# Editing a nanobody against a Nocardioides DUF4232 protein

The target is a DUF4232 domain-containing protein from Nocardioides.

Target sequence: MSTTADRRPRRKALAALLVGILVATGCADAQEEPLRPTSTDGGPSEPAQDVPRPDVTFDVEVSPGSDAIAVSWSLTNTGDAPLMVVDRVPRASGASVAYDPEEAYVVGGDDGAVQVAQRLYDLPETDRMTWARLPRAGATELAPGDVLRRDLAVELPLRRSSPWGDDIGHGPIELPDPVTSVQFCLGVVAGEPEPSWGLDRTDGEVLLNHGGGAVAAQHVLCSDPIPLD

Starting nanobody, numbered sequentially along the chain: QVQLQESGGGLVQAGGSLRLSCAASERLSSLYAMGWFRQAPGREREFLAQINFITDSIYYAESVKDRTTISRDNAKNTVYLEMNNLNADDTGIYFCAAKKLSGRYTPSKYDYWGQGTQVTVSS

This is the structural model for those sequences.
Amino acid sequence: MSTTADRRPRRKALAALLVGILVATGCADAQEEPLRPTSTDGGPSEPAQDVPRPDVTFDVEVSPGSDAIAVSWSLTNTGDAPLMVVDRVPRASGASVAYDPEEAYVVGGDDGAVQVAQRLYDLPETDRMTWARLPRAGATELAPGDVLRRDLAVELPLRRSSPWGDDIGHGPIELPDPVTSVQFCLGVVAGEPEPSWGLDRTDGEVLLNHGGGAVAAQHVLCSDPIPLD
Amino acid sequence: QVQLQESGGGLVQAGGSLRLSCAASERLSSLYAMGWFRQAPGREREFLAQINFITDSIYYAESVKDRTTISRDNAKNTVYLEMNNLNADDTGIYFCAAKKLSGRYTPSKYDYWGQGTQVTVSS
């Protein structure tokens, strides 16, 4: 007579399958806490992300190869306000500096982790140095509904690249040895610009200071860590 | 090979200023960074200031930040050090040094050094 008993076991089995499906659906949102600078990087611990995640869809693929780590990402602004995407890292370009979407910072984290990043960083903690002119990164303004896509690669073996340089007064800073994992992180800045951001709009470039107020308005989007052989 | 030549040293009165020049043998835009160091008798070489040509950043040693300025003139391939309010502890040999970008890798060391210029602070 009871049809209830047959329905409950089958419903529990279906619920177990739904839990498995829910785990798989989380992979499109690469929201992990950004890697913190280690003592080897000499930078401050990054604050917990107090800045709310902006309304975006972030897709990222990190593909280690024999000669390089390839990174492919896209960012869609699903909100109603423009965003600044910190997607341009400075490099030498002949007789000038280019803020290049194919360039990335490479900094050390905890437990052999390395961050490959297009983002702003806080001022490092040091009593030996002071910055009179802060380093900059380039940004792309991303209007509501728009999509930004970038492809880049960093050569292996990894070499440290920080906006703060190799030495903040306590000797050279090096990546972990060995490097056991890598993740990619992207900085997104929202809100009304303030003078402390160091915002500069010249010849179609949008530049922001590391170590300034833009860092306090940045949300950092990261891939899952990928093990390195 | 980058060659560096300091000039502008000599005798300076206490409370005065020094202004040093460092001419590079190539364009500053082809370098990564240039810095100034000094060495007092019997002491180790001390970092003073760096200008980075890639990131456009400038930083100073904390001990001299309030009275020190690093600057550049790209047309002359020259970097300058100005230090004010000198005292006897500022006596020493002042060196400029450079890091040169090789490919895309950031250099970790100052590989190129000038011969140095003597600064003597008198009372």

All structures and binding outcomes here are predictions from modelled interfaces, not measurements.

## 1. Binder position 29

The first mutant has aspartate in place of Ser29, in CDR1. One would expect it to bind more weakly than the starting design, which remains the incumbent, the best design so far.

Ser29 rests against the target's loop residue Ala95 and hydrogen-bonds to its backbone. With aspartate, the complex cannot be modelled reliably. A negative charge may be unwelcome beside this uncharged stretch of loop.

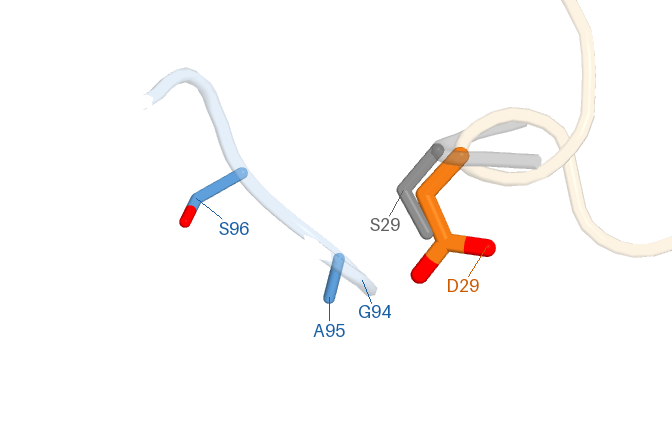
Aspartate in place of binder Ser29 near target Gly94, Ala95 and Ser96, with the old side chain gray, the new one orange and target residues blue. Each close-up shows one of several predicted models, with close polar atoms joined by dashes; the text counts only contacts that most of the models share.

## 2. Binder positions 105 and 108

This mutant has aspartate in place of Tyr105 and glutamate in place of Ser108, both in CDR3. Predicted binding improves, and it becomes the incumbent.

Tyr105 hydrogen-bonds to target Glu155 and lies against target Arg159. Aspartate gives up the hydrogen bond but forms a salt bridge with that arginine. Binder position 108 only grazes target Asp166 before and after, while binder Ile58 gains packing on target Ala132. The charge pair is a plausible benefit, but the edits cannot be credited separately.

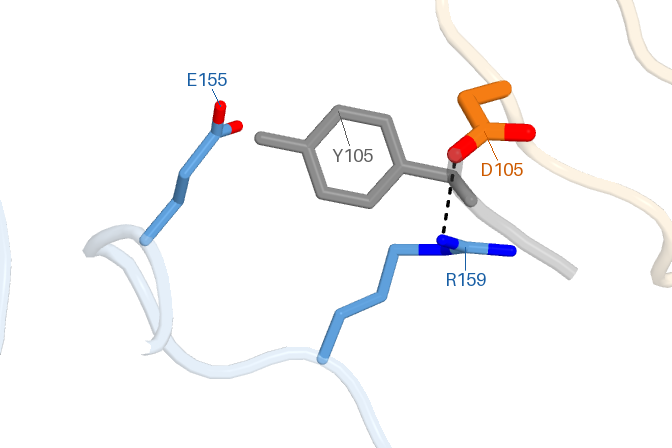
Aspartate in place of binder Tyr105, with target Glu155 and Arg159.

## 3. Binder position 59

The edit is leucine in place of Tyr59, in CDR2. The predicted consequence for complex formation is a large gain, and this mutant takes over as incumbent.

Both side chains pack against the target's strand residues Met129 and Trp131, so the contacts alone do not explain the difference. Leucine, smaller and lacking a hydroxyl group, may fit this hydrophobic surface more comfortably than a rigid ring.

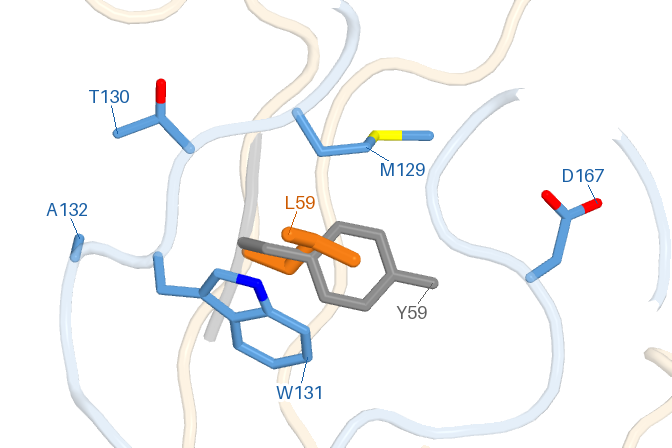
Leucine in place of binder Tyr59, with target Met129, Trp131 and their neighbours.

## 4. Binder positions 53 and 59

Here CDR2 has isoleucine in place of Phe53 and tyrosine in place of Leu59. In predicted binding, the mutant falls far short of the incumbent, and neither edit is kept.

Either residue at binder position 53 merely brushes target Val97, and tyrosine meets the same target residues as leucine, Met129 and Trp131. Undoing the previous gain is the likely cause, although isoleucine may contribute.

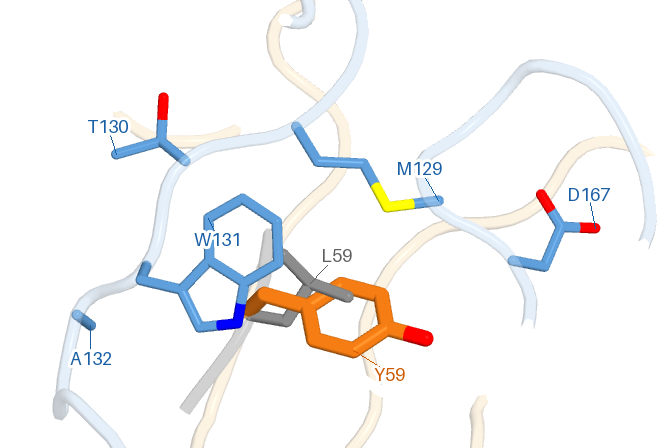
Tyrosine in place of binder Leu59, with target Met129, Trp131 and their neighbours.

## 5. Binder position 55

This mutant carries aspartate in place of Thr55, in CDR2. It is expected to bind more tightly than the incumbent and replaces it.

Threonine makes only glancing contact with target Pro135, Arg136 and Pro163, whereas aspartate packs against target Pro90 and Pro135. The binder's neighbouring Asp56 loses its salt bridge to target Arg133. Closer seating against the prolines may outweigh that loss, and nearby target arginines could help accommodate the charge.

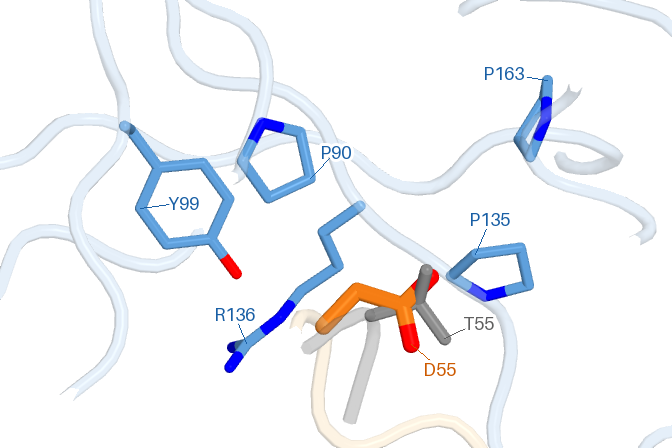
Aspartate in place of binder Thr55, with target Pro90, Pro135, Arg136 and Pro163.

## 6. Binder positions 55, 105 and 106

The edits are threonine in place of Asp55, threonine in place of Asp105 and valine in place of Thr106. Predicted binding is severely impaired, so the incumbent stays.

Binder position 55 keeps target Pro135 but loses Pro90. In CDR3, Thr105 removes a negative charge close to target Glu155, yet hardly reaches target Arg159. The backbone hydrogen bonds from binder positions 104 and 106 to that arginine both disappear. Binder Asp56 regains its salt bridge to target Arg133, apparently too little compensation for losses in both CDRs. No single edit can be blamed.

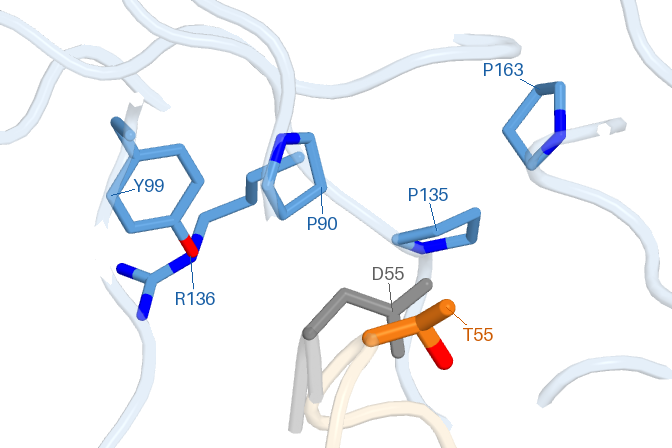
Threonine in place of binder Asp55, with target Pro90, Pro135, Arg136 and Pro163.

## 7. Binder position 29

The edit is phenylalanine in place of Ser29. The predicted effect on complex formation is negligible, and serine is retained.

The ring extends contact from target Ala95 to Gly94 and Ser96, while binder Asp56 loses a salt bridge it makes to target Arg136 in the incumbent. These changes may cancel. Taken with the first mutant, this suggests that the site tolerates bulk better than negative charge.

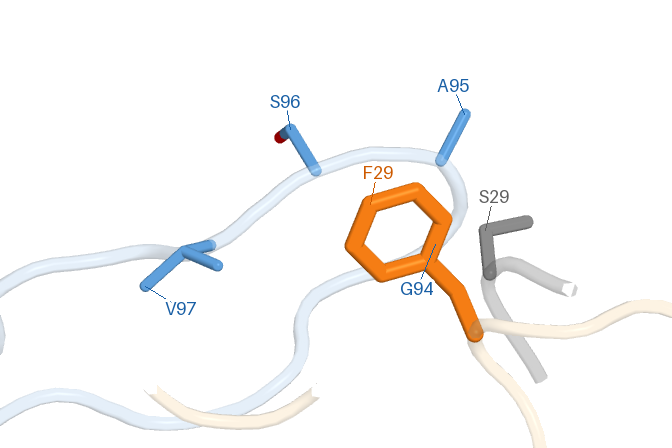
Phenylalanine in place of binder Ser29, with target Gly94 through Val97.

## 8. Binder position 106

This mutant has tyrosine in place of Thr106, in CDR3. Its predicted binding roughly matches that of the incumbent, which stands.

The backbone of Thr106 hydrogen-bonds to target Arg159, whereas tyrosine only skims that residue. The bond therefore seems dispensable, and the larger side chain finds no substantial new contact.

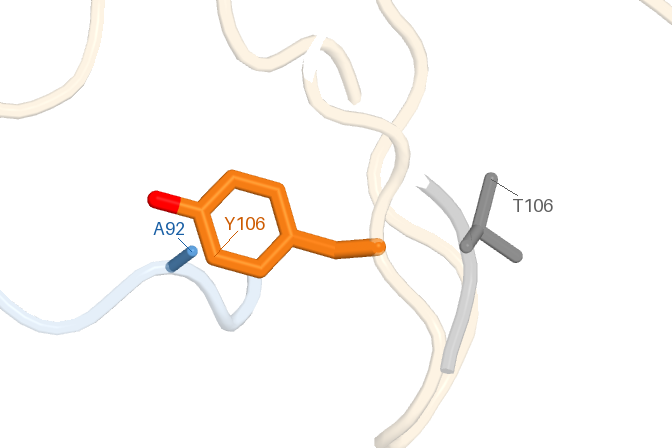
Tyrosine in place of binder Thr106, with target Ala92.

## 9. Binder position 59

The sole edit is tyrosine in place of Leu59. One would expect much weaker binding than the incumbent's, and leucine stays.

Target Met129 and Trp131 again remain in contact. Elsewhere, binder Asp105 regains its salt bridge with target Arg159, while binder Arg104 loses its backbone hydrogen bond to that residue. Tyrosine alone thus suffices for a large predicted loss like that of mutant 4, reinforcing the inference that fit matters here.

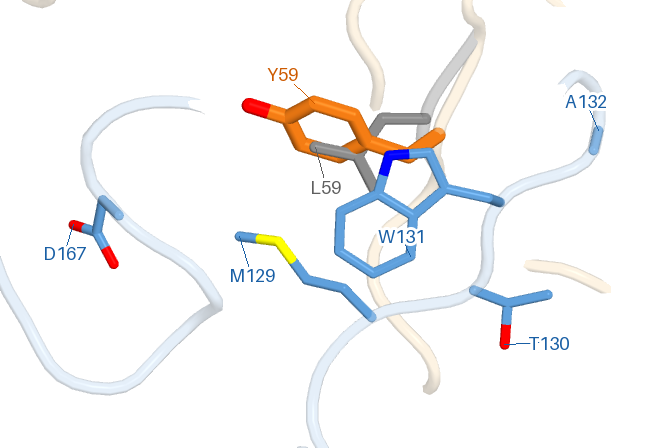
Tyrosine in place of binder Leu59, beside target Met129 through Ala132 and Asp167.

## 10. Binder position 57

This mutant carries tryptophan in place of Ser57, in CDR2. Binding is predicted to suffer badly, and the edit is dropped.

The small serine sits against target Pro135. With tryptophan, no dependable binding arrangement emerges. The indole probably needs more room than is available, and could disturb the adjacent backbone pairing between binder Ile58 and the target strand.

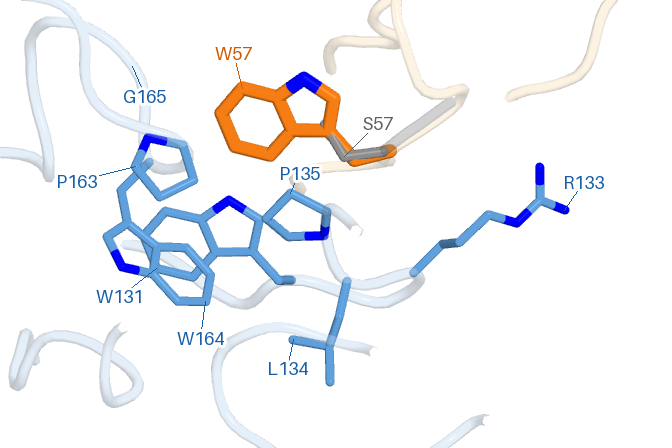
Tryptophan in place of binder Ser57, with target Trp131, Arg133, Pro135 and Trp164 among the surrounding residues.

## 11. Binder positions 53 and 56

The CDR2 edits are asparagine in place of Phe53 and histidine in place of Asp56. The modelled consequence is a loss of binding strength, leaving the incumbent in place.

Binder position 53 stays at the fringe of target Val97. Asp56 makes a backbone hydrogen bond to target Arg133 and a salt bridge to target Arg136; histidine makes neither and lies against Val97 instead. Binder Arg104 also loses its backbone bond to target Arg159. These lost polar contacts may account for the decline.

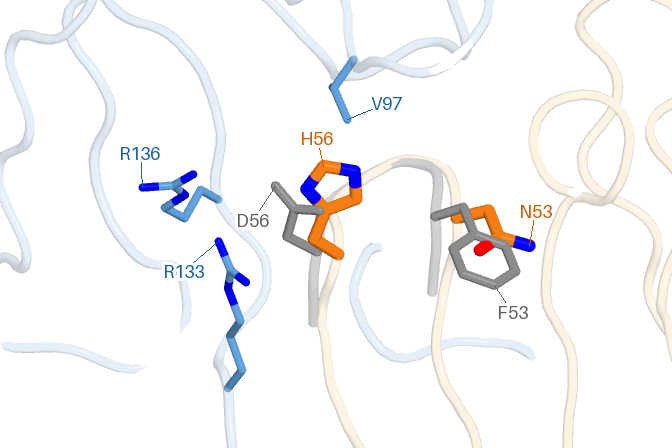
Histidine in place of binder Asp56 and asparagine in place of Phe53, with target Val97, Arg133 and Arg136.

## 12. Binder positions 33, 53 and 56

This mutant combines isoleucine in place of Ala33, in CDR1, with asparagine in place of Phe53 and histidine in place of Asp56. Its predicted binding surpasses the incumbent's, and all three edits are carried forward.

Neither alanine nor isoleucine makes steady target contact, and Asn53 still only brushes target Val97, but the nanobody shifts on the target. His56 now hydrogen-bonds to target Arg133 through both backbone and side chain, and packs against Arg133 and Arg136. Binder Tyr32 gains hydrogen bonds to the backbone of target Gly94 and Ser96, and packs on Val97.

Only Ile33 distinguishes this mutant from the previous one, so it makes the difference in this background, perhaps by repacking the binder's loops. Its effect without the other two edits is unknown.

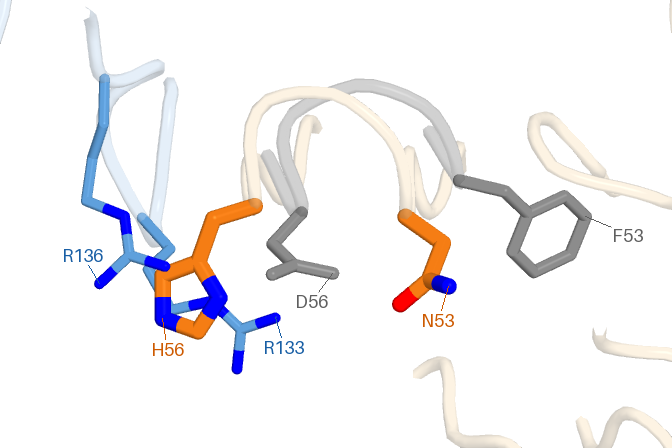
Histidine in place of binder Asp56 and asparagine in place of Phe53, with target Arg133 and Arg136.

## 13. Binder positions 57, 59 and 105

The edits are glutamate in place of Ser57, glutamine in place of Leu59 and serine in place of Asp105. The mutant is expected to bind far more weakly than the incumbent and is set aside.

No reliable complex is obtained. Glutamate may crowd target Pro135, and glutamine brings a polar amide to the hydrophobic target residues Met129 and Trp131. Binder Asp105 has no steady target contact in the incumbent, making the CDR2 edits the likelier causes, though none is isolated.

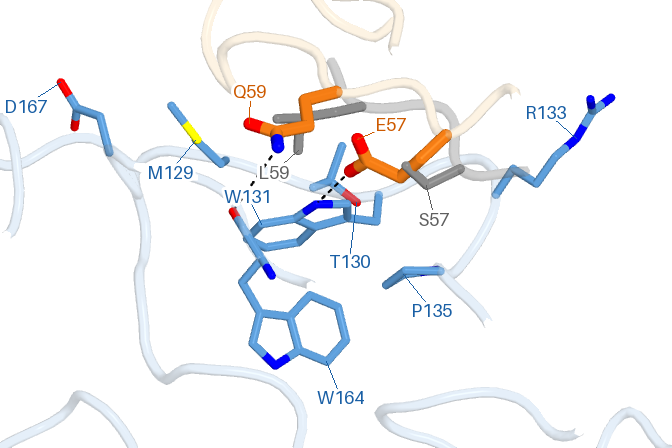
Glutamine in place of binder Leu59 and glutamate in place of Ser57, with target Met129, Trp131, Arg133 and Pro135.

## 14. Binder positions 32, 54 and 59

This mutant has arginine in place of Tyr32, valine in place of Ile54 and alanine in place of Leu59. Predicted binding deteriorates sharply, and the incumbent is kept.

The nanobody shifts. Arg32 forms a salt bridge with target Asp166, abandoning tyrosine's packing on target Ala92 and Val97 and its hydrogen bonds to the target loop. Val54 retains target Arg91 but loses Pro90 and Ala92, and Ala59 retains target Trp131 but loses Met129.

Binder Asp55 also loses its backbone pairing with target Arg136, and binder His56 no longer packs on Arg133 or Arg136. New contacts with target Pro90, Gly94 and Ser96 apparently cannot offset these combined losses.

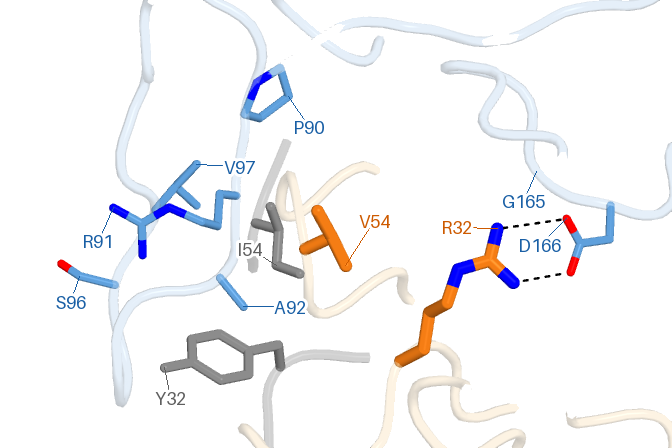
Valine in place of binder Ile54 and arginine in place of Tyr32, with target Pro90, Arg91, Ala92, Val97 and Asp166.

## The resulting design

The best design is mutant 12, predicted to bind far better than the start, with a confidently modelled interface. Its new residues are Ile33, Asn53, Asp55, His56, Leu59, Asp105 and Glu108.

Final sequence: QVQLQESGGGLVQAGGSLRLSCAASERLSSLYIMGWFRQAPGREREFLAQINNIDHSILYAESVKDRTTISRDNAKNTVYLEMNNLNADDTGIYFCAAKKLSGRDTPEKYDYWGQGTQVTVSS

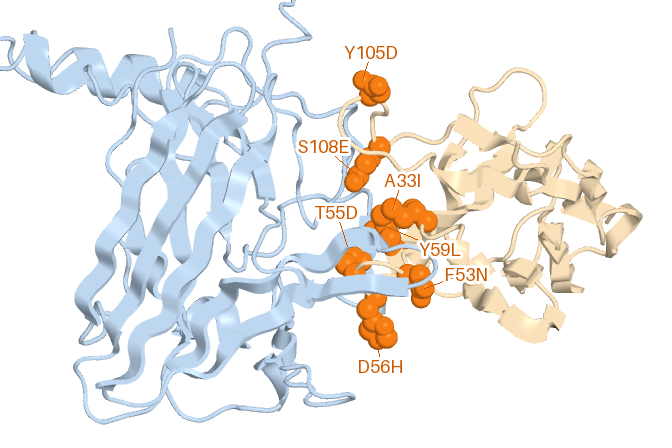
The final complex, with the target pale blue, the binder pale orange and side chains that differ from the start as orange spheres.

## What the predictions favor

The modelled interface centres on backbone pairing between binder Asp55, Ile58, Tyr60 and Glu62 and the target segment from Arg128 to Arg136. Along it, the predictions favor leucine at binder position 59 against target Met129 and Trp131, small serine at 57 and aspartate at 55 against target Pro135. Framework residues Phe47 and Lys65 add packing, and CDR3 contributes a salt bridge from Arg104 to target Glu155.

On the target's Pro90 to Val97 segment, the preferred design uses the binder's hydrophobic Ile54 and its aromatic, hydrogen-bonding Tyr32. Histidine at binder position 56, against target Arg133 and Arg136, is favored together with Asn53 only when Ile33 accompanies them.

The predictions disfavor aspartate at binder position 29, tryptophan at 57 and tyrosine at 59. Glutamate at 57 and glutamine or alanine at 59 are also suspect, though tested only in combinations. Extra bulk at 29 or 106 brings no predicted benefit, and a new salt bridge appears a poor exchange for close packing and backbone hydrogen bonds.